The starting design is an 80-residue minibinder that lays its first and third helices against a mostly helical surface of its target, the acyl carrier protein phosphodiesterase from Dyadobacter. Every structure and outcome here is a computed view of the interface, not a laboratory measurement.

Target sequence: MNFLAHLLLSGDNERVILGNYAGDFIKGRLTVERTVNWDQDYLLGLRLHRYIDSFTDAHPAVREAKKMVSRLFGKLSGIIIDIYFDYFLAKHFFEISGQDLTFYAQQMYGVIERNENFLPAEMKPMLRSMIRQDWLAGYATFEGIDLTFQRMSGRASYLEPIRYAGLELRENELFYEKCFLQFYPQLSLAADNFIRTGHS

Starting binder: MSSEEKRELRRRVWRKMKEFLKLLVENDIEAAKKTVREIIEELKKDPEAIPPYLRMLEVVVRNLKEKDKSEFEKLFKQLQ

The predicted pose of the binder on its target:
Amino acid sequence: MNFLAHLLLSGDNERVILGNYAGDFIKGRLTVERTVNWDQDYLLGLRLHRYIDSFTDAHPAVREAKKMVSRLFGKLSGIIIDIYFDYFLAKHFFEISGQDLTFYAQQMYGVIERNENFLPAEMKPMLRSMIRQDWLAGYATFEGIDLTFQRMSGRASYLEPIRYAGLELRENELFYEKCFLQFYPQLSLAADNFIRTGHS
Amino acid sequence: MSSEEKRELRRRVWRKMKEFLKLLVENDIEAAKKTVREIIEELKKDPEAIPPYLRMLEVVVRNLKEKDKSEFEKLFKQLQ
Repeated sequence: MNFLAHLLLSGDNERVILGNYAGDFIKGRLTVERTVNWDQDYLLGLRLHRYIDSFTDAHPAVREAKKMVSRLFGKLSGIIIDIYFDYFLAKHFFEISGQDLTFYAQQMYGVIERNENFLPAEMKPMLRSMIRQDWLAGYATFEGIDLTFQRMSGRASYLEPIRYAGLELRENELFYEKCFLQFYPQLSLAADNFIRTGHS
Repeated sequence: MSSEEKRELRRRVWRKMKEFLKLLVENDIEAAKKTVREIIEELKKDPEAIPPYLRMLEVVVRNLKEKDKSEFEKLFKQLQ
């Protein structure tokens, strides 16, 4: 899953939201010794991020979607499917969340800005671009998805092919949507249980 | 129905969808049927919500044992 799902699945606790948002940028094991003095809700958010990724990678519907994409994009399938599924989350956002996506995006930018001191320094320029360009609302359209792939494709030469991944989404939208609809309710339930139990 | 009432309905339905999945994992089929009936009654209040939620319900039951799947599909006919 990408930024939109990680934010929505964090619930309303701002520190959990921040931990989940920052998750890919906090490297290394989260041992007791390392984390004993960390904000516990922020740490829960970091652990939730890793749980979401692990649950996603293991899910049969996600594996089915990756198999279809990998025919064209090989090992880049995971990066691509994470973006496709945020597109379907954005497309179904009102039904899933009971919220307007544009309003939710502005609320999340506010939450992240208020807690910006929890973020690694390298994330701050990305946050500015995300807010300026409204990346979260952009997931709802093919144009926004194409822009997302264009931005990611410029980060390294091996990512160049993903700039065209929006074409595959448009060609096979119904197939990927079915995979998302099978997968996402199970992920949402799993994330709720993870938060409620304090993780495990 | 007001915009806020539509939002609240969808929040209630999504919460019930997750309860439905939980009950299926626990193999409590009779409680799961009760929860689906509650989802159906909520969706009847706002027909605009029916197509997307009916699709999700059909996907959720797809891999159940044929007997249980058939019973849920009979319930879903109330939305068609």

On binder helix 1, Arg7, Arg10 and Arg11 face the target stretch from Phe94 to the loop residue Gly98. Trp14 sits among target Ile96, Tyr184, Pro185 and Ser188, Lys18 forms a salt bridge with target Asp192, and Leu21 and Lys22 continue along that same target helix. On binder helix 3, Pro52 and Tyr53 meet target Glu95, while Arg55, Met56, Val59 and Arg62 follow the target from Glu177 to Gln182. This design is the first baseline, and each step is compared with the baseline of the moment.

The first step, p.Trp14Ile + p.Arg62Glu, is predicted to destabilize the complex severely. It removes the binder's indole, with its broad packing and hydrogen bond to target Ser188, and reverses the charge of an arginine that bonds to target Gln182 near Lys178. The variant cannot be placed reliably, and the two effects cannot be separated. The baseline stays.

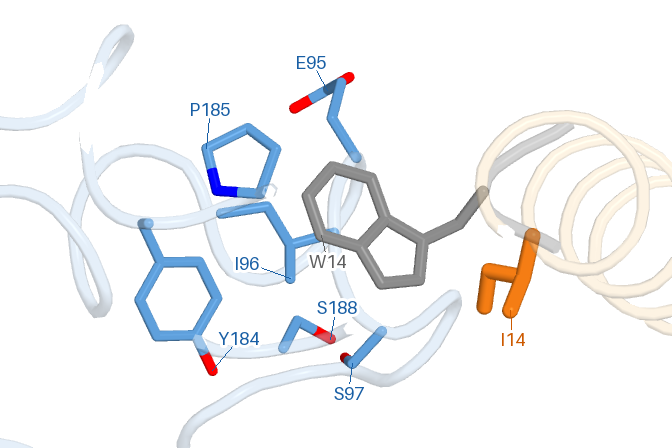
The p.Trp14Ile mutation is laid onto the baseline pose near target Ile96, Tyr184, Pro185 and Ser188, with the old side chain gray, the new one orange and target residues blue. These views use one predicted model apiece and draw its polar contacts as dashes; some don't hold up in repeat predictions, and the text doesn't count them.

With p.Arg7Gly + p.Val60Leu, predicted binding is greatly improved. Gly7 gives up most of the arginine's packing against target Phe94 and Gly98, while Leu60 reaches target Pro185, where valine has no steady contact. Binder Val59 also takes over from Arg55 against target Leu181. The added hydrophobic reach is a plausible cause, but neither mutation is tested alone. Both enter the baseline.

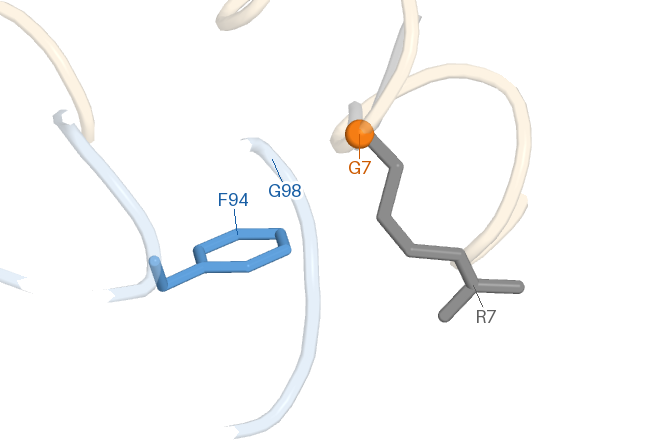
The site of p.Arg7Gly is shown beside target Phe94 and Gly98.

Next comes p.Leu21Phe, and predicted binding is reduced. The ring rests against target Pro185 and Gln186, just as the leucine does. Since the extra bulk finds no new partner, it may simply be harder to accommodate, and the baseline keeps its leucine.

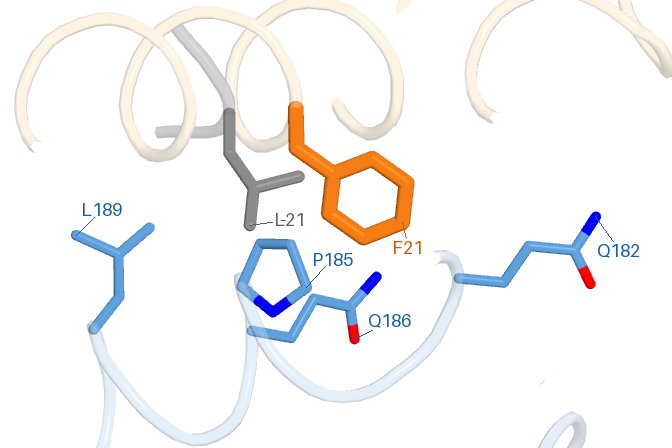
Target Gln182, Pro185, Gln186 and Leu189 are drawn around p.Leu21Phe.

On helix 3, p.Tyr53Arg + p.Val59Phe sharply reduces predicted binding. In the baseline, Tyr53 lies against target Glu95 and hydrogen-bonds to its backbone, and Val59 fits against target Leu181 and Gln182. No dependable pose emerges for the variant. Losing the tyrosine's fit or crowding the valine's site could each be responsible, and both mutations are dropped.

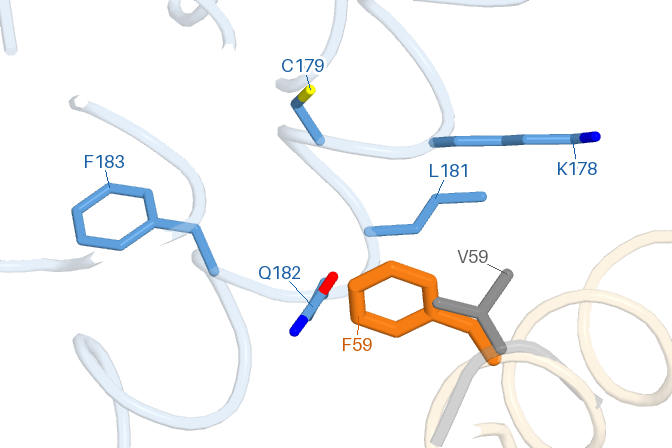
Here p.Val59Phe is overlaid on the baseline pose, near target Lys178, Leu181 and Gln182.

The pair p.Arg11Lys + p.Ala49Ile is predicted to destabilize the complex strongly. Binder Arg11 donates a hydrogen bond to the backbone of target Gly98, whereas Ala49 has no consistent partner on the target. Lysine keeps the charge but lacks arginine's reach and hydrogen-bonding geometry, which may matter here. The variant's placement is uncertain, however, and an indirect effect of Ile49 is also possible. Neither is kept.

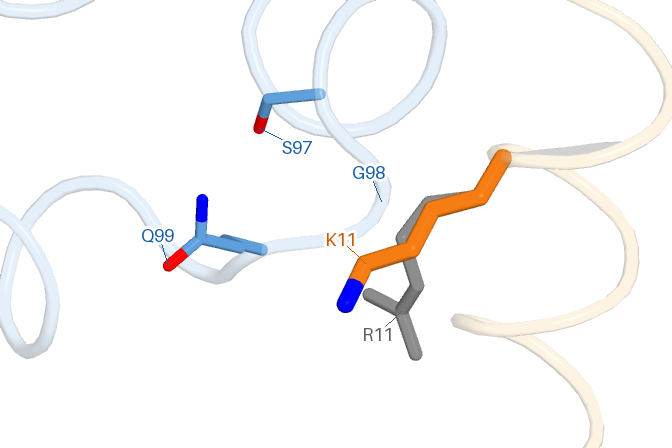
The p.Arg11Lys mutation appears with target Ser97, Gly98 and Gln99.

For p.Lys18His + p.Leu21Tyr, predicted binding is much reduced. Baseline Lys18 lies along target Ser188 and Leu189, hydrogen-bonding to the serine and pairing with Asp192. Histidine, shorter and mostly neutral, would probably lose that salt bridge, while tyrosine puts a large ring opposite target Pro185 and Gln186. Without a trustworthy pose both explanations remain inferences, and the baseline holds.

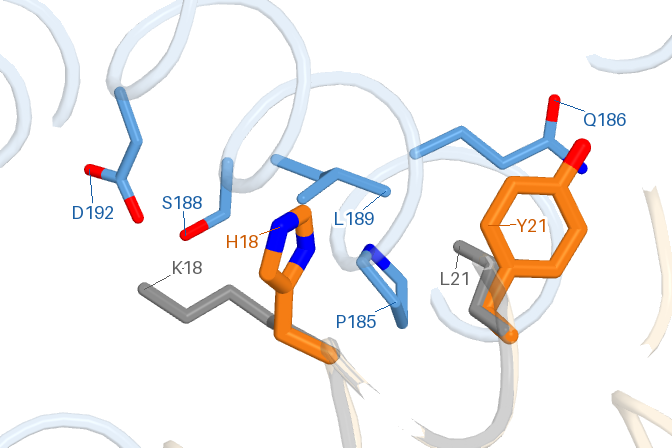
Both p.Lys18His and p.Leu21Tyr are superimposed on the baseline pose, by target Pro185, Gln186, Ser188, Leu189 and Asp192.

Combining p.Lys6Leu + p.Arg11Ser brings a large reduction in predicted binding. Binder Lys6 leans on target Phe94 in the baseline, and serine is probably too short to replace Arg11 at the target Gly98 backbone. This variant also has no well-defined position on the target and is set aside. Both replacements of Arg11 suggest that it matters, although each comes with a second mutation.

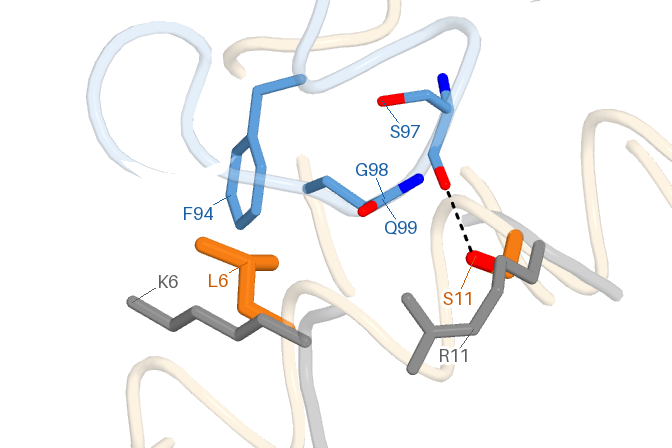
Target Phe94, Ser97, Gly98 and Gln99 accompany p.Lys6Leu + p.Arg11Ser.

On its own, p.Lys6Phe is predicted to destabilize the complex. The new ring contacts target Phe94 as the lysine does, and binder Arg55 and Arg62 gain packing against target Leu181 and Lys178, respectively. These contacts do not explain the loss. Lys6 stays.

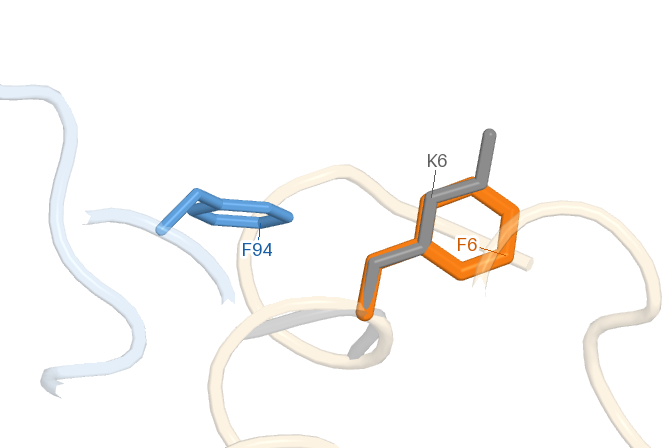
The p.Lys6Phe mutation is seen next to target Phe94.

The next step, p.Arg62Ser, is predicted to stabilize the complex. In this baseline Arg62 only grazes target Lys178 and Gln182, and serine does likewise. The benefit may come from removing a long, poorly engaged positive side chain from the neighbourhood of a target lysine. Ser62 is carried forward.

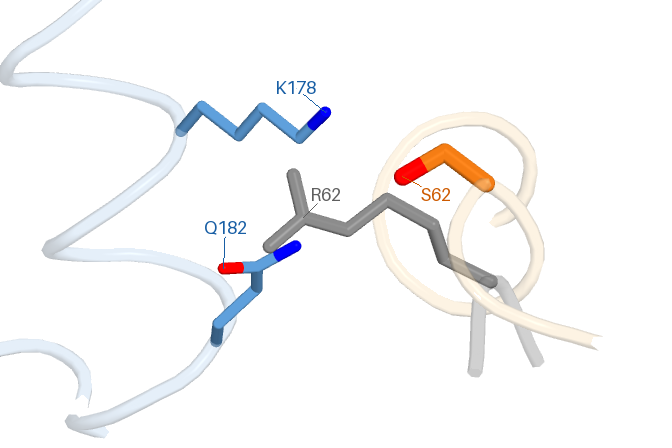
Target Lys178 and Gln182 are shown with p.Arg62Ser.

With p.Leu21Ala, predicted binding is improved. Alanine surrenders the leucine's packing against target Pro185 and Gln186, and only brushes the proline. Elsewhere, binder Trp14 gains a hydrogen bond to target Ser188 as Lys18 loses its own, and target Gln182 picks up packing from Val59 and a hydrogen bond from Ser62. A smaller residue may let both helices settle better, which fits the poorer results with aromatic rings here. Ala21 joins the baseline.

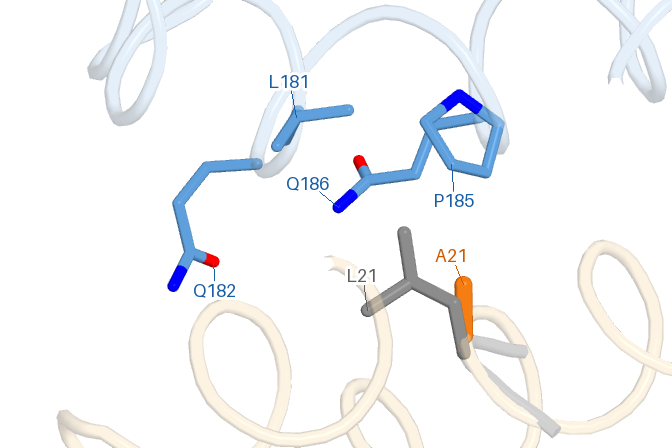
The site of p.Leu21Ala is drawn with target Leu181, Gln182, Pro185 and Gln186.

Introducing p.Leu60Arg reduces predicted binding. Leu60 by now makes only light contact with target Leu181, Gln182 and Pro185. Arginine hydrogen-bonds to the backbone of Leu181 and Gln182 and lies against the latter, and binder Arg10 gains contact with target Glu95. The cost of partly burying a charge probably outweighs these additions, and the leucine is retained.

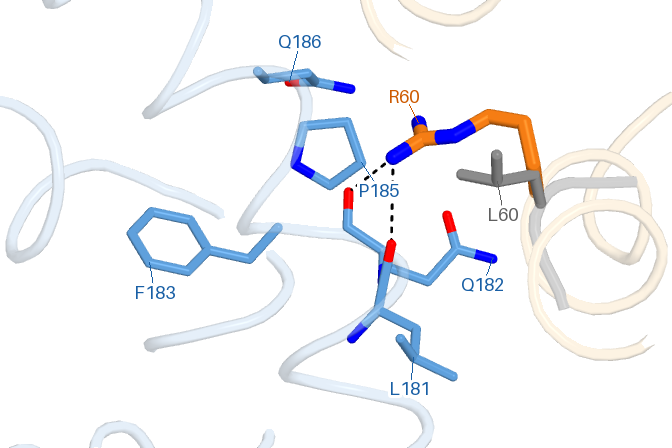
This view shows p.Leu60Arg near target Leu181, Gln182 and Pro185.

After p.Met17Ile, predicted binding is essentially unchanged. Isoleucine sits against target Pro185, which methionine hardly reaches, but this closer contact from another hydrophobic side chain brings no evident advantage. The baseline keeps Met17.

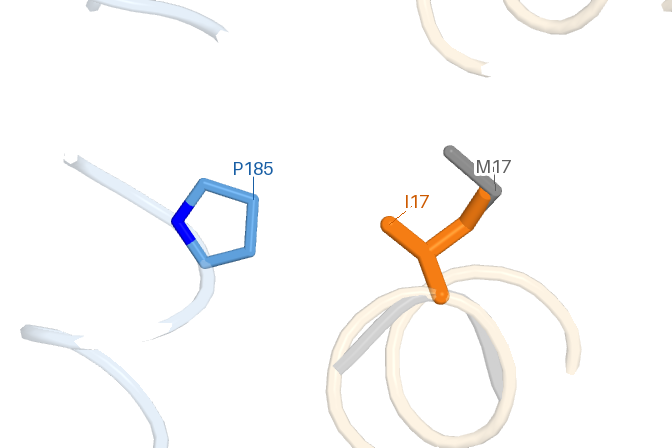
Target Pro185 is drawn beside p.Met17Ile.

The mutation p.Trp14Phe also leaves predicted binding about the same. Phenylalanine preserves the packing against target Ile96, Tyr184 and Pro185 but loses the contact and hydrogen bond with Ser188, which binder Lys18 now bonds instead. Aromatic packing therefore seems more important than the indole's own hydrogen bond. Trp14 remains in the baseline.

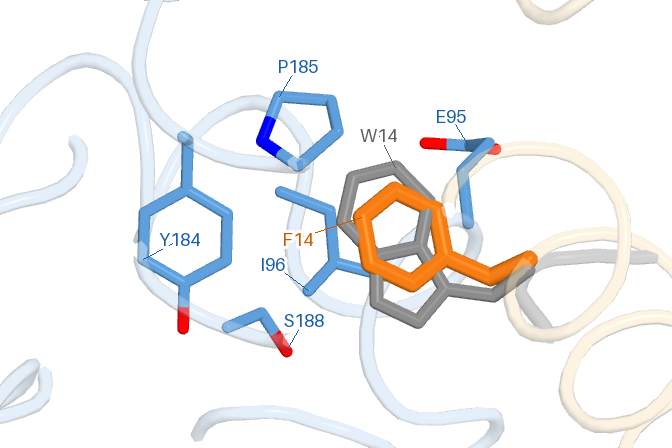
The p.Trp14Phe mutation is shown among target Ile96, Tyr184, Pro185 and Ser188.

On helix 3, p.Leu60Lys is predicted to destabilize the complex greatly. Like leucine, lysine only skims target Leu181 and Gln182, though it approaches Gln186 in place of Pro185, and binder Trp14 loses its hydrogen bond to target Ser188. Lysine brings a charge without the backbone bonds that arginine finds, which may explain the heavier penalty. It is not adopted.

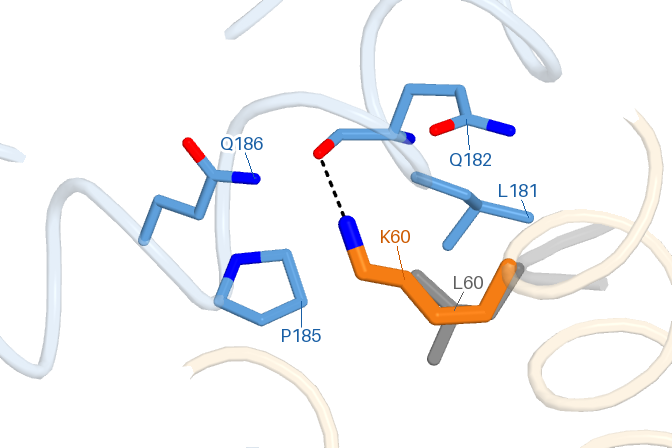
Target Leu181, Gln182, Pro185 and Gln186 appear around p.Leu60Lys.

With p.Val25Glu + p.Met56Gln, predicted binding is drastically reduced. In the baseline, Val25 touches target Gln186, and Met56 spans target His92, Glu95 and Leu181. Both mutations put polar groups where hydrophobic side chains do the packing, a likely cost, but the variant has no reliable pose and neither can be singled out. The pair is rejected.

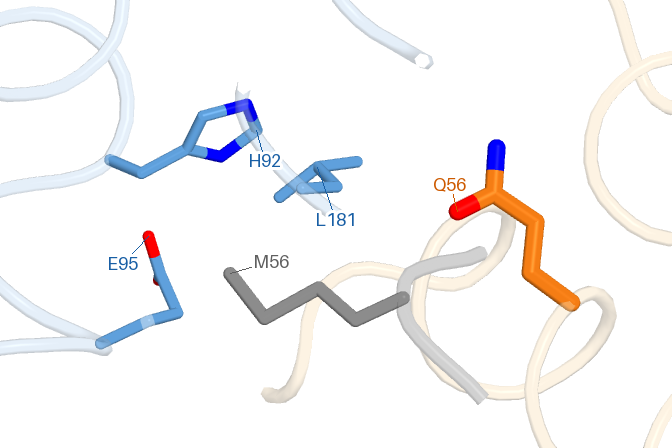
The p.Met56Gln mutation is placed on the baseline pose with target His92, Glu95 and Leu181.

The best design of the series is thus p.Arg7Gly + p.Leu21Ala + p.Val60Leu + p.Arg62Ser. Its interface is modelled with confidence, and its predicted binding is greatly improved over the start.

Final binder: MSSEEKGELRRRVWRKMKEFAKLLVENDIEAAKKTVREIIEELKKDPEAIPPYLRMLEVLVSNLKEKDKSEFEKLFKQLQ

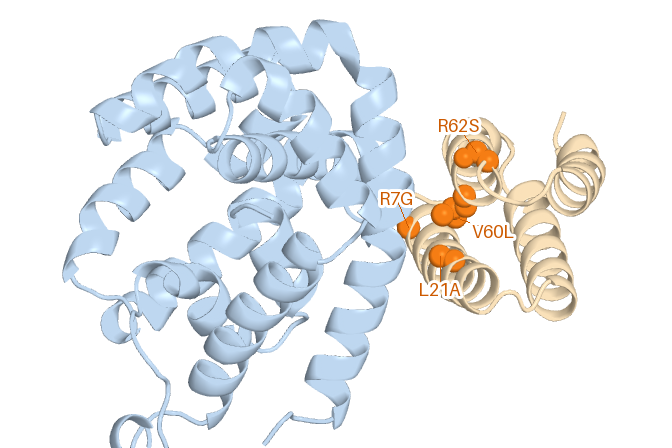
The whole final complex is shown with the target pale blue, the binder pale orange and the side chains that differ from the start as orange spheres.

Against this target, the predictions favor a binder with an aromatic residue at position 14, either tryptophan or phenylalanine, set against target Ile96, Tyr184 and Pro185, and hydrophobic side chains such as Met56 and Val59 over target Leu181. Polar contacts surround this core: binder Arg11 and Tyr53 bond to the target backbone at Gly98 and Glu95, and binder Lys18 and Arg55 pair with target Asp192 and Glu177. Apart from position 14, the case for these residues rests on modelled contacts and paired mutations, and for Arg55 on contacts alone.

The predictions also prefer small residues at binder positions 21 and 62, alanine and serine respectively, and an uncharged, hydrophobic leucine at 60, while position 17 accepts methionine or isoleucine. They argue against phenylalanine at 6, an aromatic ring at 21 and a positive charge at 60, even one that makes new hydrogen bonds.